Q: A phenylalanine sits in a proline-rich stretch of the bacterial chemotaxis protein CheW. What suits an antibody Fv to this target?
The target: MSTASLPLPEFVDDEQRQYLTFRVGRDLFGVATRYVREILEFHAITQVPMMPPLVRGVINLRGAVVPIIDLAERFGLGSTELGPRTCIVIVELQDADEAQLMGALVDAVTAVAEIEPRALRQAPAFGSRVPPEYIEDLARVDERFLTLLRMEQVLNVDQIAALAGQRNTPRLSLV
The starting Fv: VH: QVQLLESGAELARPGASVKLSCKASGYTFTGYFMQWVRQRPGQGLEWIGAIDPGNGDTRYSQKFKGKATLTADTSSSTASMQLSSLASEDSAVYYCARLGLDDSYWGQGTSVTVSS VL: DIQMTQSPSSLSASLGGKVTITCKANQDISGYLAWYQHKPGKGPRLLIYYASDLASGISSRFSGSGSGRDYSFSISNLEPEDAATYYCLQSLTFPLTFGGGTKLEIK

Predicted structure:
């Protein structure tokens, strides 16, 4: 009679902890790679009139209009200063019954890191410059803290649209 | 340079209210909690509460609920704390502070004296 | 609420010596503990954060250690300007809580 331990399925593993790391200001952040579709070097962005500074503009990505959100503005840290390492991180988010593409403007993309569960730390009450609702976890990596983001909260389409409406800015779909 | 400049010393009678202010400069005011700490004569530091100036959310030590009210004015980058129903026990130095994981910035302290 | 028990409440020590101060939390604070120096007439000064990391511009004579609930802070090669009151602060969750403080005198 066999009681042999079967190997785990080749891939059913919510312990996979791969994160794309990037810099906003002097701080390091991470987003789970499952959200990331591609990384673009900064190019000219089509500005949308009457949008808040948070919405830096749009790009045409293979026929789709993708809004570009300035993460420094999202975090209340001012605007991203454009430089040679400035990148747009394209992420795919699920909203109701459709996927939506969003771009995050960051100061630089740094690495893809695998974060072991034991490296994770509970987010403290005031230790991050980022609102707690945007923080999934912290990680301690190479003597630095890495803030792991809840990207659905950071790039919440309804909240961003509401802020645009407060300033009498048209919804992206109506411009 | 980050700077926190507090309002001047206050003298009050028991039962009165005072409002302390803390003007911030050198950083984006709405990006960080502003915190309030007091020290009574001969006592240790006590955390009072914090405000998120970006959305007005407040947190209070249980001891100071009903005593302290925190507000923030983003147009002037000024946080304020109102102390109500003052008693002699409220005589202390009150600090505003921006406390981070790896840094801290403190006001110079505001002395409040409650006497009859 | 997280309570911090700091000991001793006062210390007296000689120049060039070493002192150690402890803080114990009533629950696990995951290393989110800072050490502050406070002198009369000035605002507190951050020395150590995240239990053991030296704040910018702070002498390596100051050190911290610990995890979970139990944390220690030490000053080596005591100098006259080290006379102050020292506090731990937990920053894991609101409300933030200070230890009771340790007054250090240099004889």

A: We can only ask what a model predicts, since every structure and outcome here is computed rather than measured. H: and L: mark the heavy and light chains, each numbered sequentially, and unprefixed residues belong to CheW. Each mutant is built on the parent, the best design so far. The starting Fv has no reliable pose, so its contacts are unknown.

Q: How does L:Y50->E, in CDR-L2, affect the binder?

A: It probably underperforms the parent. An acid replaces an aromatic ring, but with neither pose dependable, the cause is unclear.

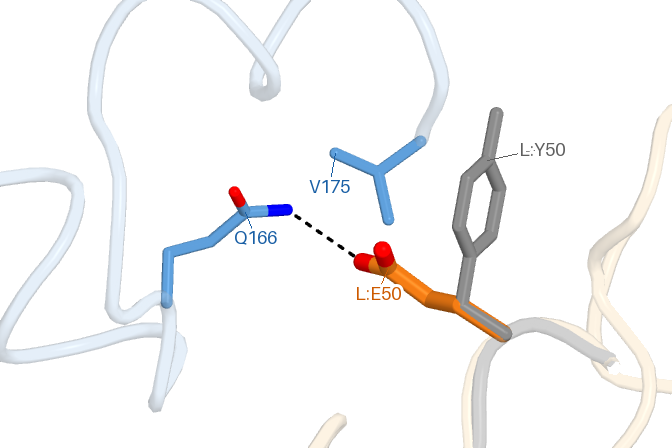
L:Y50->E near Q166 and V175, with the old binder laid onto the new pose, the old side chain gray, the new orange and target residues blue. Each close-up shows one of several predicted models, with close polar atoms joined by dashes; the discussion ignores those that don't recur across predictions.

Q: How does H:L101->V, in CDR-H3, fare?

A: It is predicted to fare worse. Valine is shorter and branches nearer the backbone, so reach may matter, though no trustworthy pose confirms it.

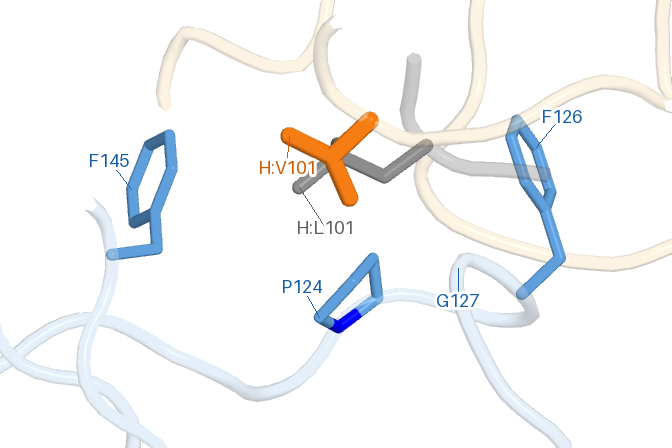
H:L101->V with P124, F126, G127 and F145.

Q: Can L:L92->W, in CDR-L3, out-bind the parent?

A: No, it is predicted to fall short. The indole may be too bulky, but the placement remains uncertain.

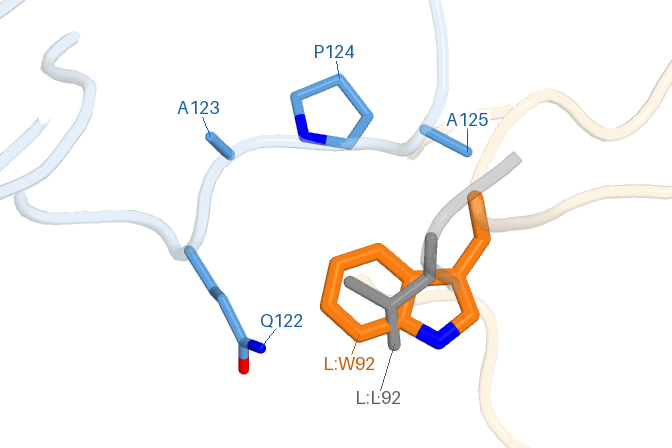
L:L92->W with Q122, A123, P124 and A125.

Q: True or false: L:S91->T + L:F94->L, both in CDR-L3, weakens predicted binding.

A: True. One site gains a methyl group and the other loses a ring. No firm pose emerges, and their effects cannot be separated.

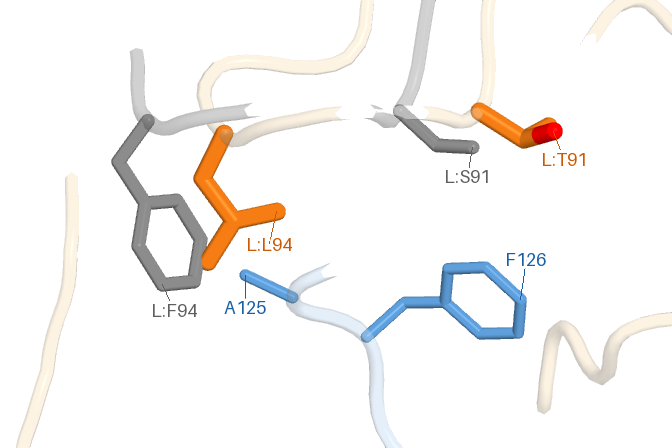
L:S91->T + L:F94->L with A125 and F126.

Q: What does L:F94->T + L:L96->I do in the same loop?

A: It probably matches the parent, still without a settled pose, and is not kept. Losing this phenylalanine evidently need not hurt at this stage.

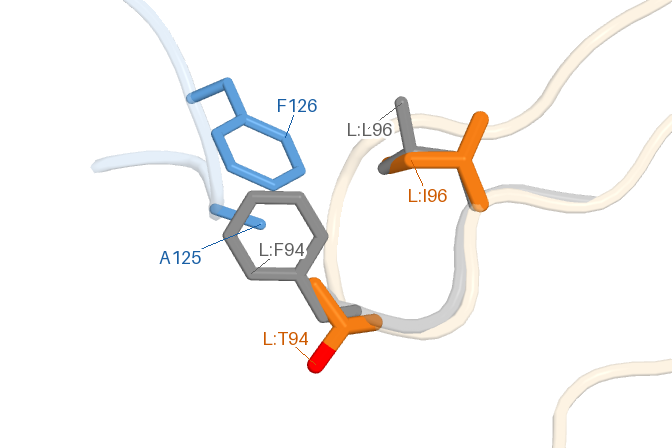
L:F94->T + L:L96->I with A125 and F126, the old binder laid onto the new pose.

Q: How does L:D53->S fare in CDR-L2?

A: Worse, by prediction. The negative charge may be useful, although there is no reliable pose to show a partner.

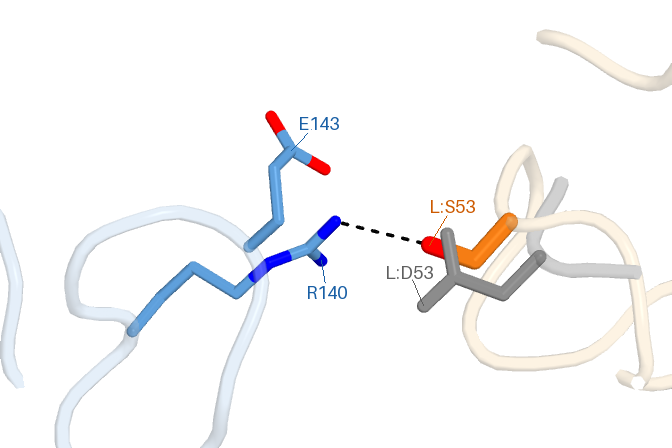
L:D53->S with R140 and E143.

Q: Can L:Y50->F out-bind the parent?

A: No, the model has it falling short. Phenylalanine lacks the hydroxyl and glutamate lacks the ring, so both parts of tyrosine may count. The pose stays unresolved.

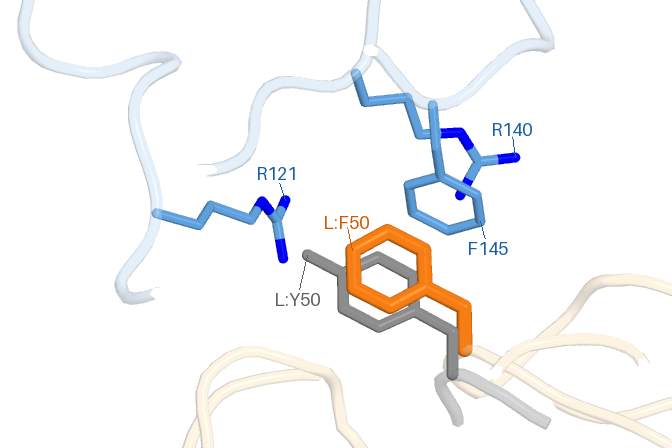
L:Y50->F with R121, R140 and F145.

Q: True or false: H:Y32->F, in CDR-H1, weakens predicted binding.

A: False; it does about as well. The phenylalanine only grazes R129, and the hydroxyl seems dispensable for now. The parent stays.

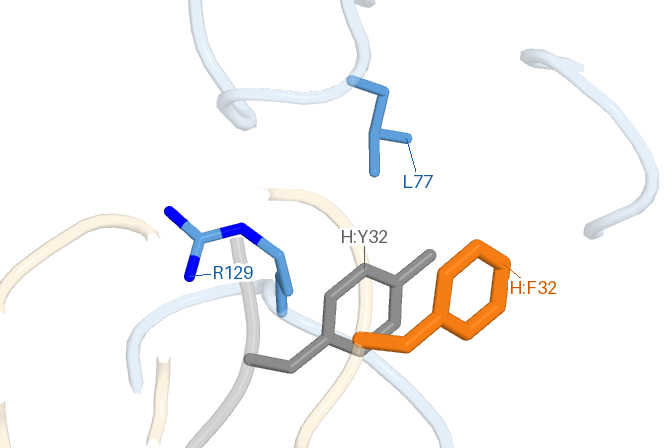
H:Y32->F with L77 and R129.

Q: What is the effect of H:F33->Y + H:L101->S, in CDR-H1 and CDR-H3?

A: It probably underperforms. Both sites become more polar, but there is no credible pose, and either could be responsible.

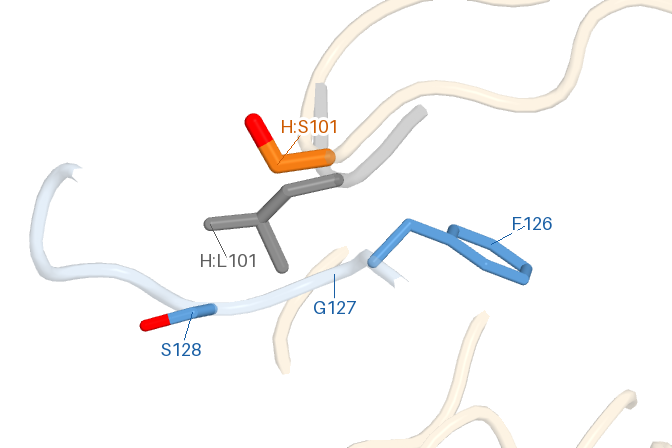
H:L101->S with F126, G127 and S128, the old binder laid onto the new pose.

Q: How does L:S30->D + L:F94->W, in CDR-L1 and CDR-L3, fare?

A: It is predicted to fare better and becomes the parent. L:W94 rests against A125 and F126, while L:D30 brushes Q122. The broad indole plausibly helps anchor this hydrophobic loop, though the pair shares the credit.

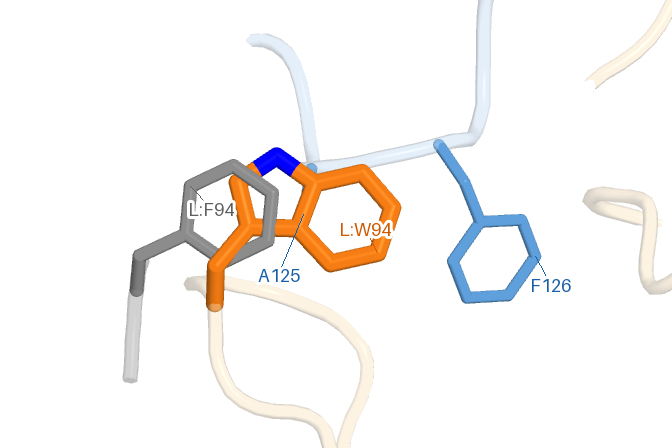
L:F94->W with A125 and F126.

Q: L:D53 forms a salt bridge with R140 in this parent. Can L:D53->G out-bind it?

A: No, it is predicted to fall far short, and the pose becomes unreliable. Glycine cannot pair with the arginine and may loosen the loop. Serine's earlier result also points to the missing charge.

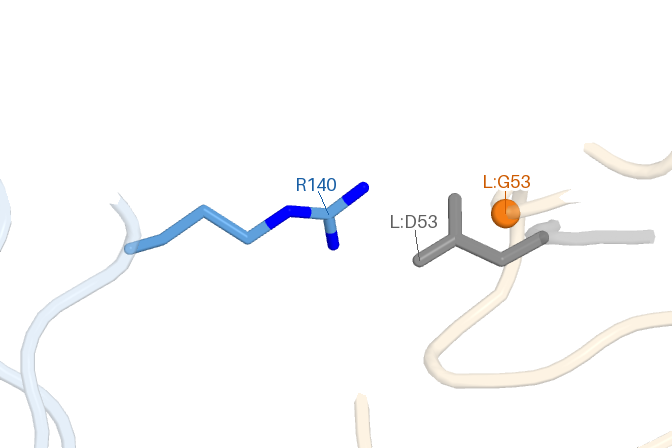
L:D53->G with R140.

Q: H:G54, in CDR-H2, makes no consistent contact. True or false: H:G54->R weakens predicted binding.

A: False; it improves, and the substitution is carried forward. The arginine hydrogen-bonds to the backbone of F75 and lies against P131. Its length probably lets it reach surface that glycine leaves unused.

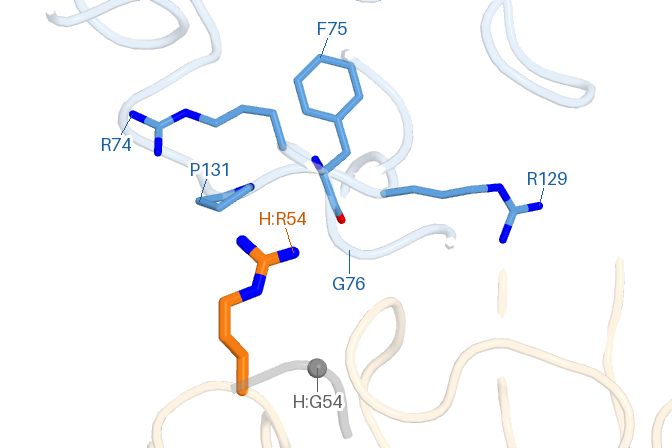
H:G54->R with R74, F75, G76, R129 and P131.

Q: H:L99, in CDR-H3, just grazes F126. How does H:L99->A affect the binder?

A: It probably underperforms by a wide margin. Alanine still grazes F126, but the pose shifts. That light contact does not explain the loss; leucine may support the shape of the loop.

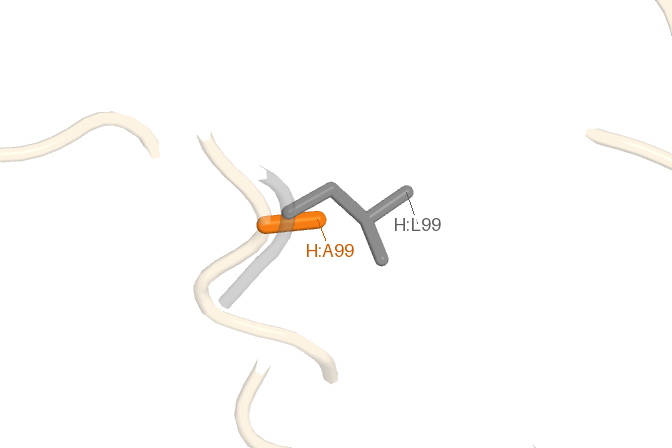
H:L99->A, with no target residue close enough to draw.

Q: H:L101 lies against F145, and L:D53 pairs with R140. How does H:L101->A + L:D53->Y fare?

A: Far worse in the prediction, with no dependable pose. It gives up a hydrophobic side chain and a charge pair together. Each position has lost ground when changed alone, so both may contribute.

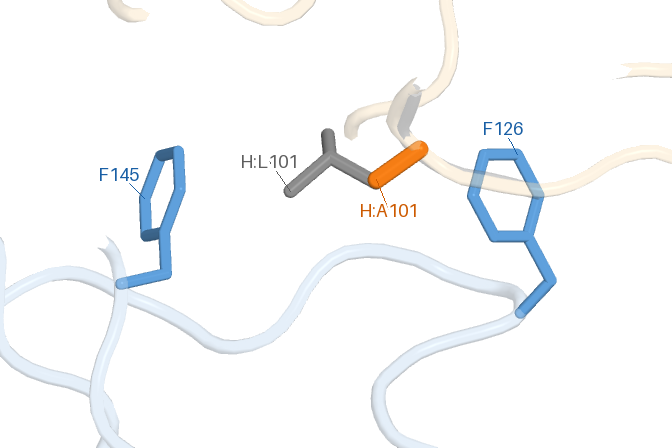
H:L101->A with F126 and F145, the mutant laid onto the parent's pose.

Q: L:Y32, in CDR-L1, hydrogen-bonds to the Q122 backbone and packs against Q122 and P124. Can L:Y32->N out-bind the parent?

A: Yes, it is predicted to, and it becomes the parent. Asparagine keeps the backbone hydrogen bond without the ring's packing. Elsewhere, H:L101 meets P124, H:F33 meets P132, and H:R54 forms a salt bridge with E133. H:T28 leaves L77, H:Y32 leaves R129, and L:Y50 loses a hydrogen bond to R121. The smaller side chain may let the Fv settle into a better fit.

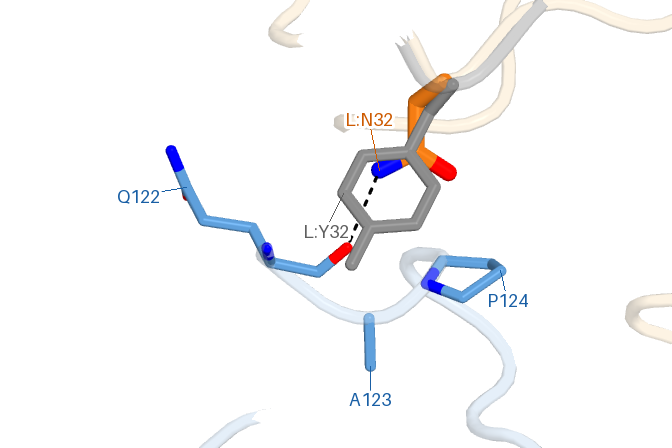
L:Y32->N with Q122, A123 and P124, the old binder laid onto the new pose.

Q: L:W94 covers A125 and F126. True or false: L:W94->M weakens predicted binding.

A: True, and greatly. Methionine keeps A125 but loses F126. H:F33 also leaves F126, H:D102 loses its salt bridge with R129, and L:D30 stops packing against Q122, although H:Y32 gains packing and a hydrogen bond with R129. In this pose, the rigid indole seems to hold together a cluster around F126 that a flexible chain cannot.

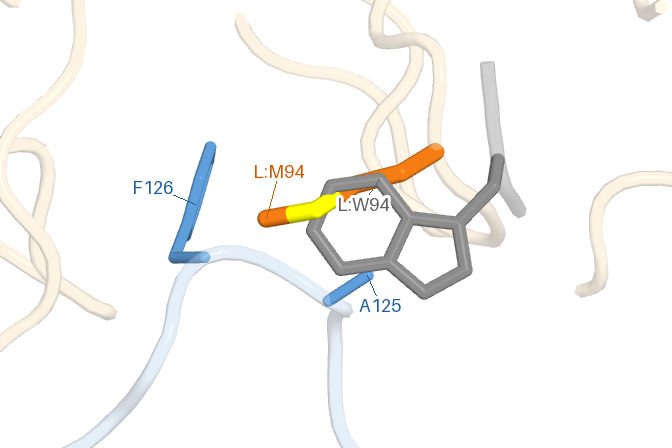
L:W94->M with A125 and F126.

Q: L:N32 hydrogen-bonds to the Q122 backbone, and L:D53 pairs with R140. What does L:N32->D + L:D53->Q do?

A: It probably underperforms badly, and no reliable pose remains. Aspartate lacks the amide's hydrogen-bond donor, and glutamine lacks the charge that suits R140. Losing that charge could be enough, so the cost of L:D32 is unknown.

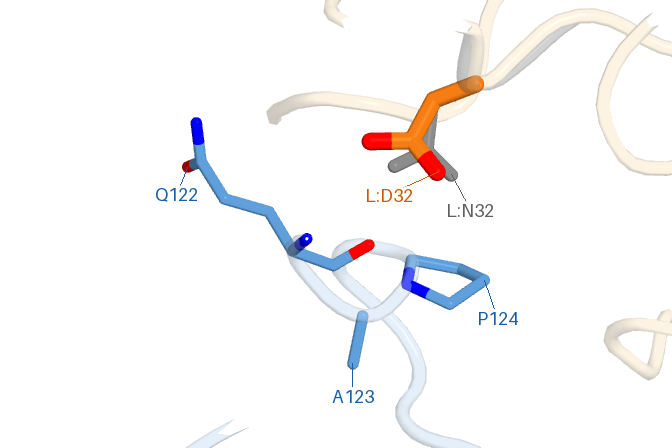
L:N32->D with Q122, A123 and P124, the mutant laid onto the parent's pose.

Q: Which design is best overall?

A: The one carrying H:G54->R + L:S30->D + L:Y32->N + L:F94->W. It is predicted to bind far better than the start, with moderate confidence in the interface.
Its sequence: VH: QVQLLESGAELARPGASVKLSCKASGYTFTGYFMQWVRQRPGQGLEWIGAIDPRNGDTRYSQKFKGKATLTADTSSSTASMQLSSLASEDSAVYYCARLGLDDSYWGQGTSVTVSS VL: DIQMTQSPSSLSASLGGKVTITCKANQDIDGNLAWYQHKPGKGPRLLIYYASDLASGISSRFSGSGSGRDYSFSISNLEPEDAATYYCLQSLTWPLTFGGGTKLEIK

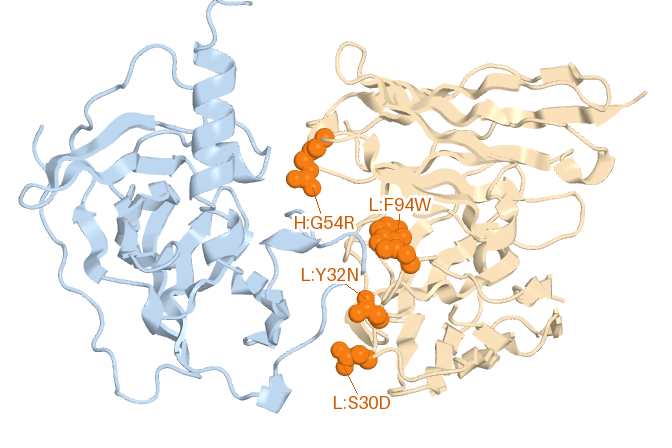
The final complex, with CheW pale blue, the Fv pale orange and side chains that differ from the start as orange spheres.

Q: What does this target want from a binder?

A: The predictions favor a hydrophobic enclosure for the loop phenylalanine, F126, built from L:W94, L:L96, L:S91, H:F33 and H:L99, with a backbone hydrogen bond from L:S91 to A125. Tryptophan at L:94 and leucine at H:99 have the clearest support. A second nonpolar patch takes H:L101 against P124, L138 and F145, with L:Y49 and L:Y50 also meeting F145.

Around these, the model favors complementary charges: aspartate at L:53 for R140, H:D102 and H:D103 for R129, and arginine at H:54 for P131 and E133. H:R98 sits near the like-charged R129, a possible liability left untested. The Q122 backbone takes hydrogen bonds from L:D30, L:N32 and L:Y50, with compact asparagine preferred over tyrosine at L:32.

The predictions argue against removing the charge at L:53, shortening H:L99 or H:L101, replacing L:Y50, putting tryptophan at L:92, or trading L:W94 for methionine.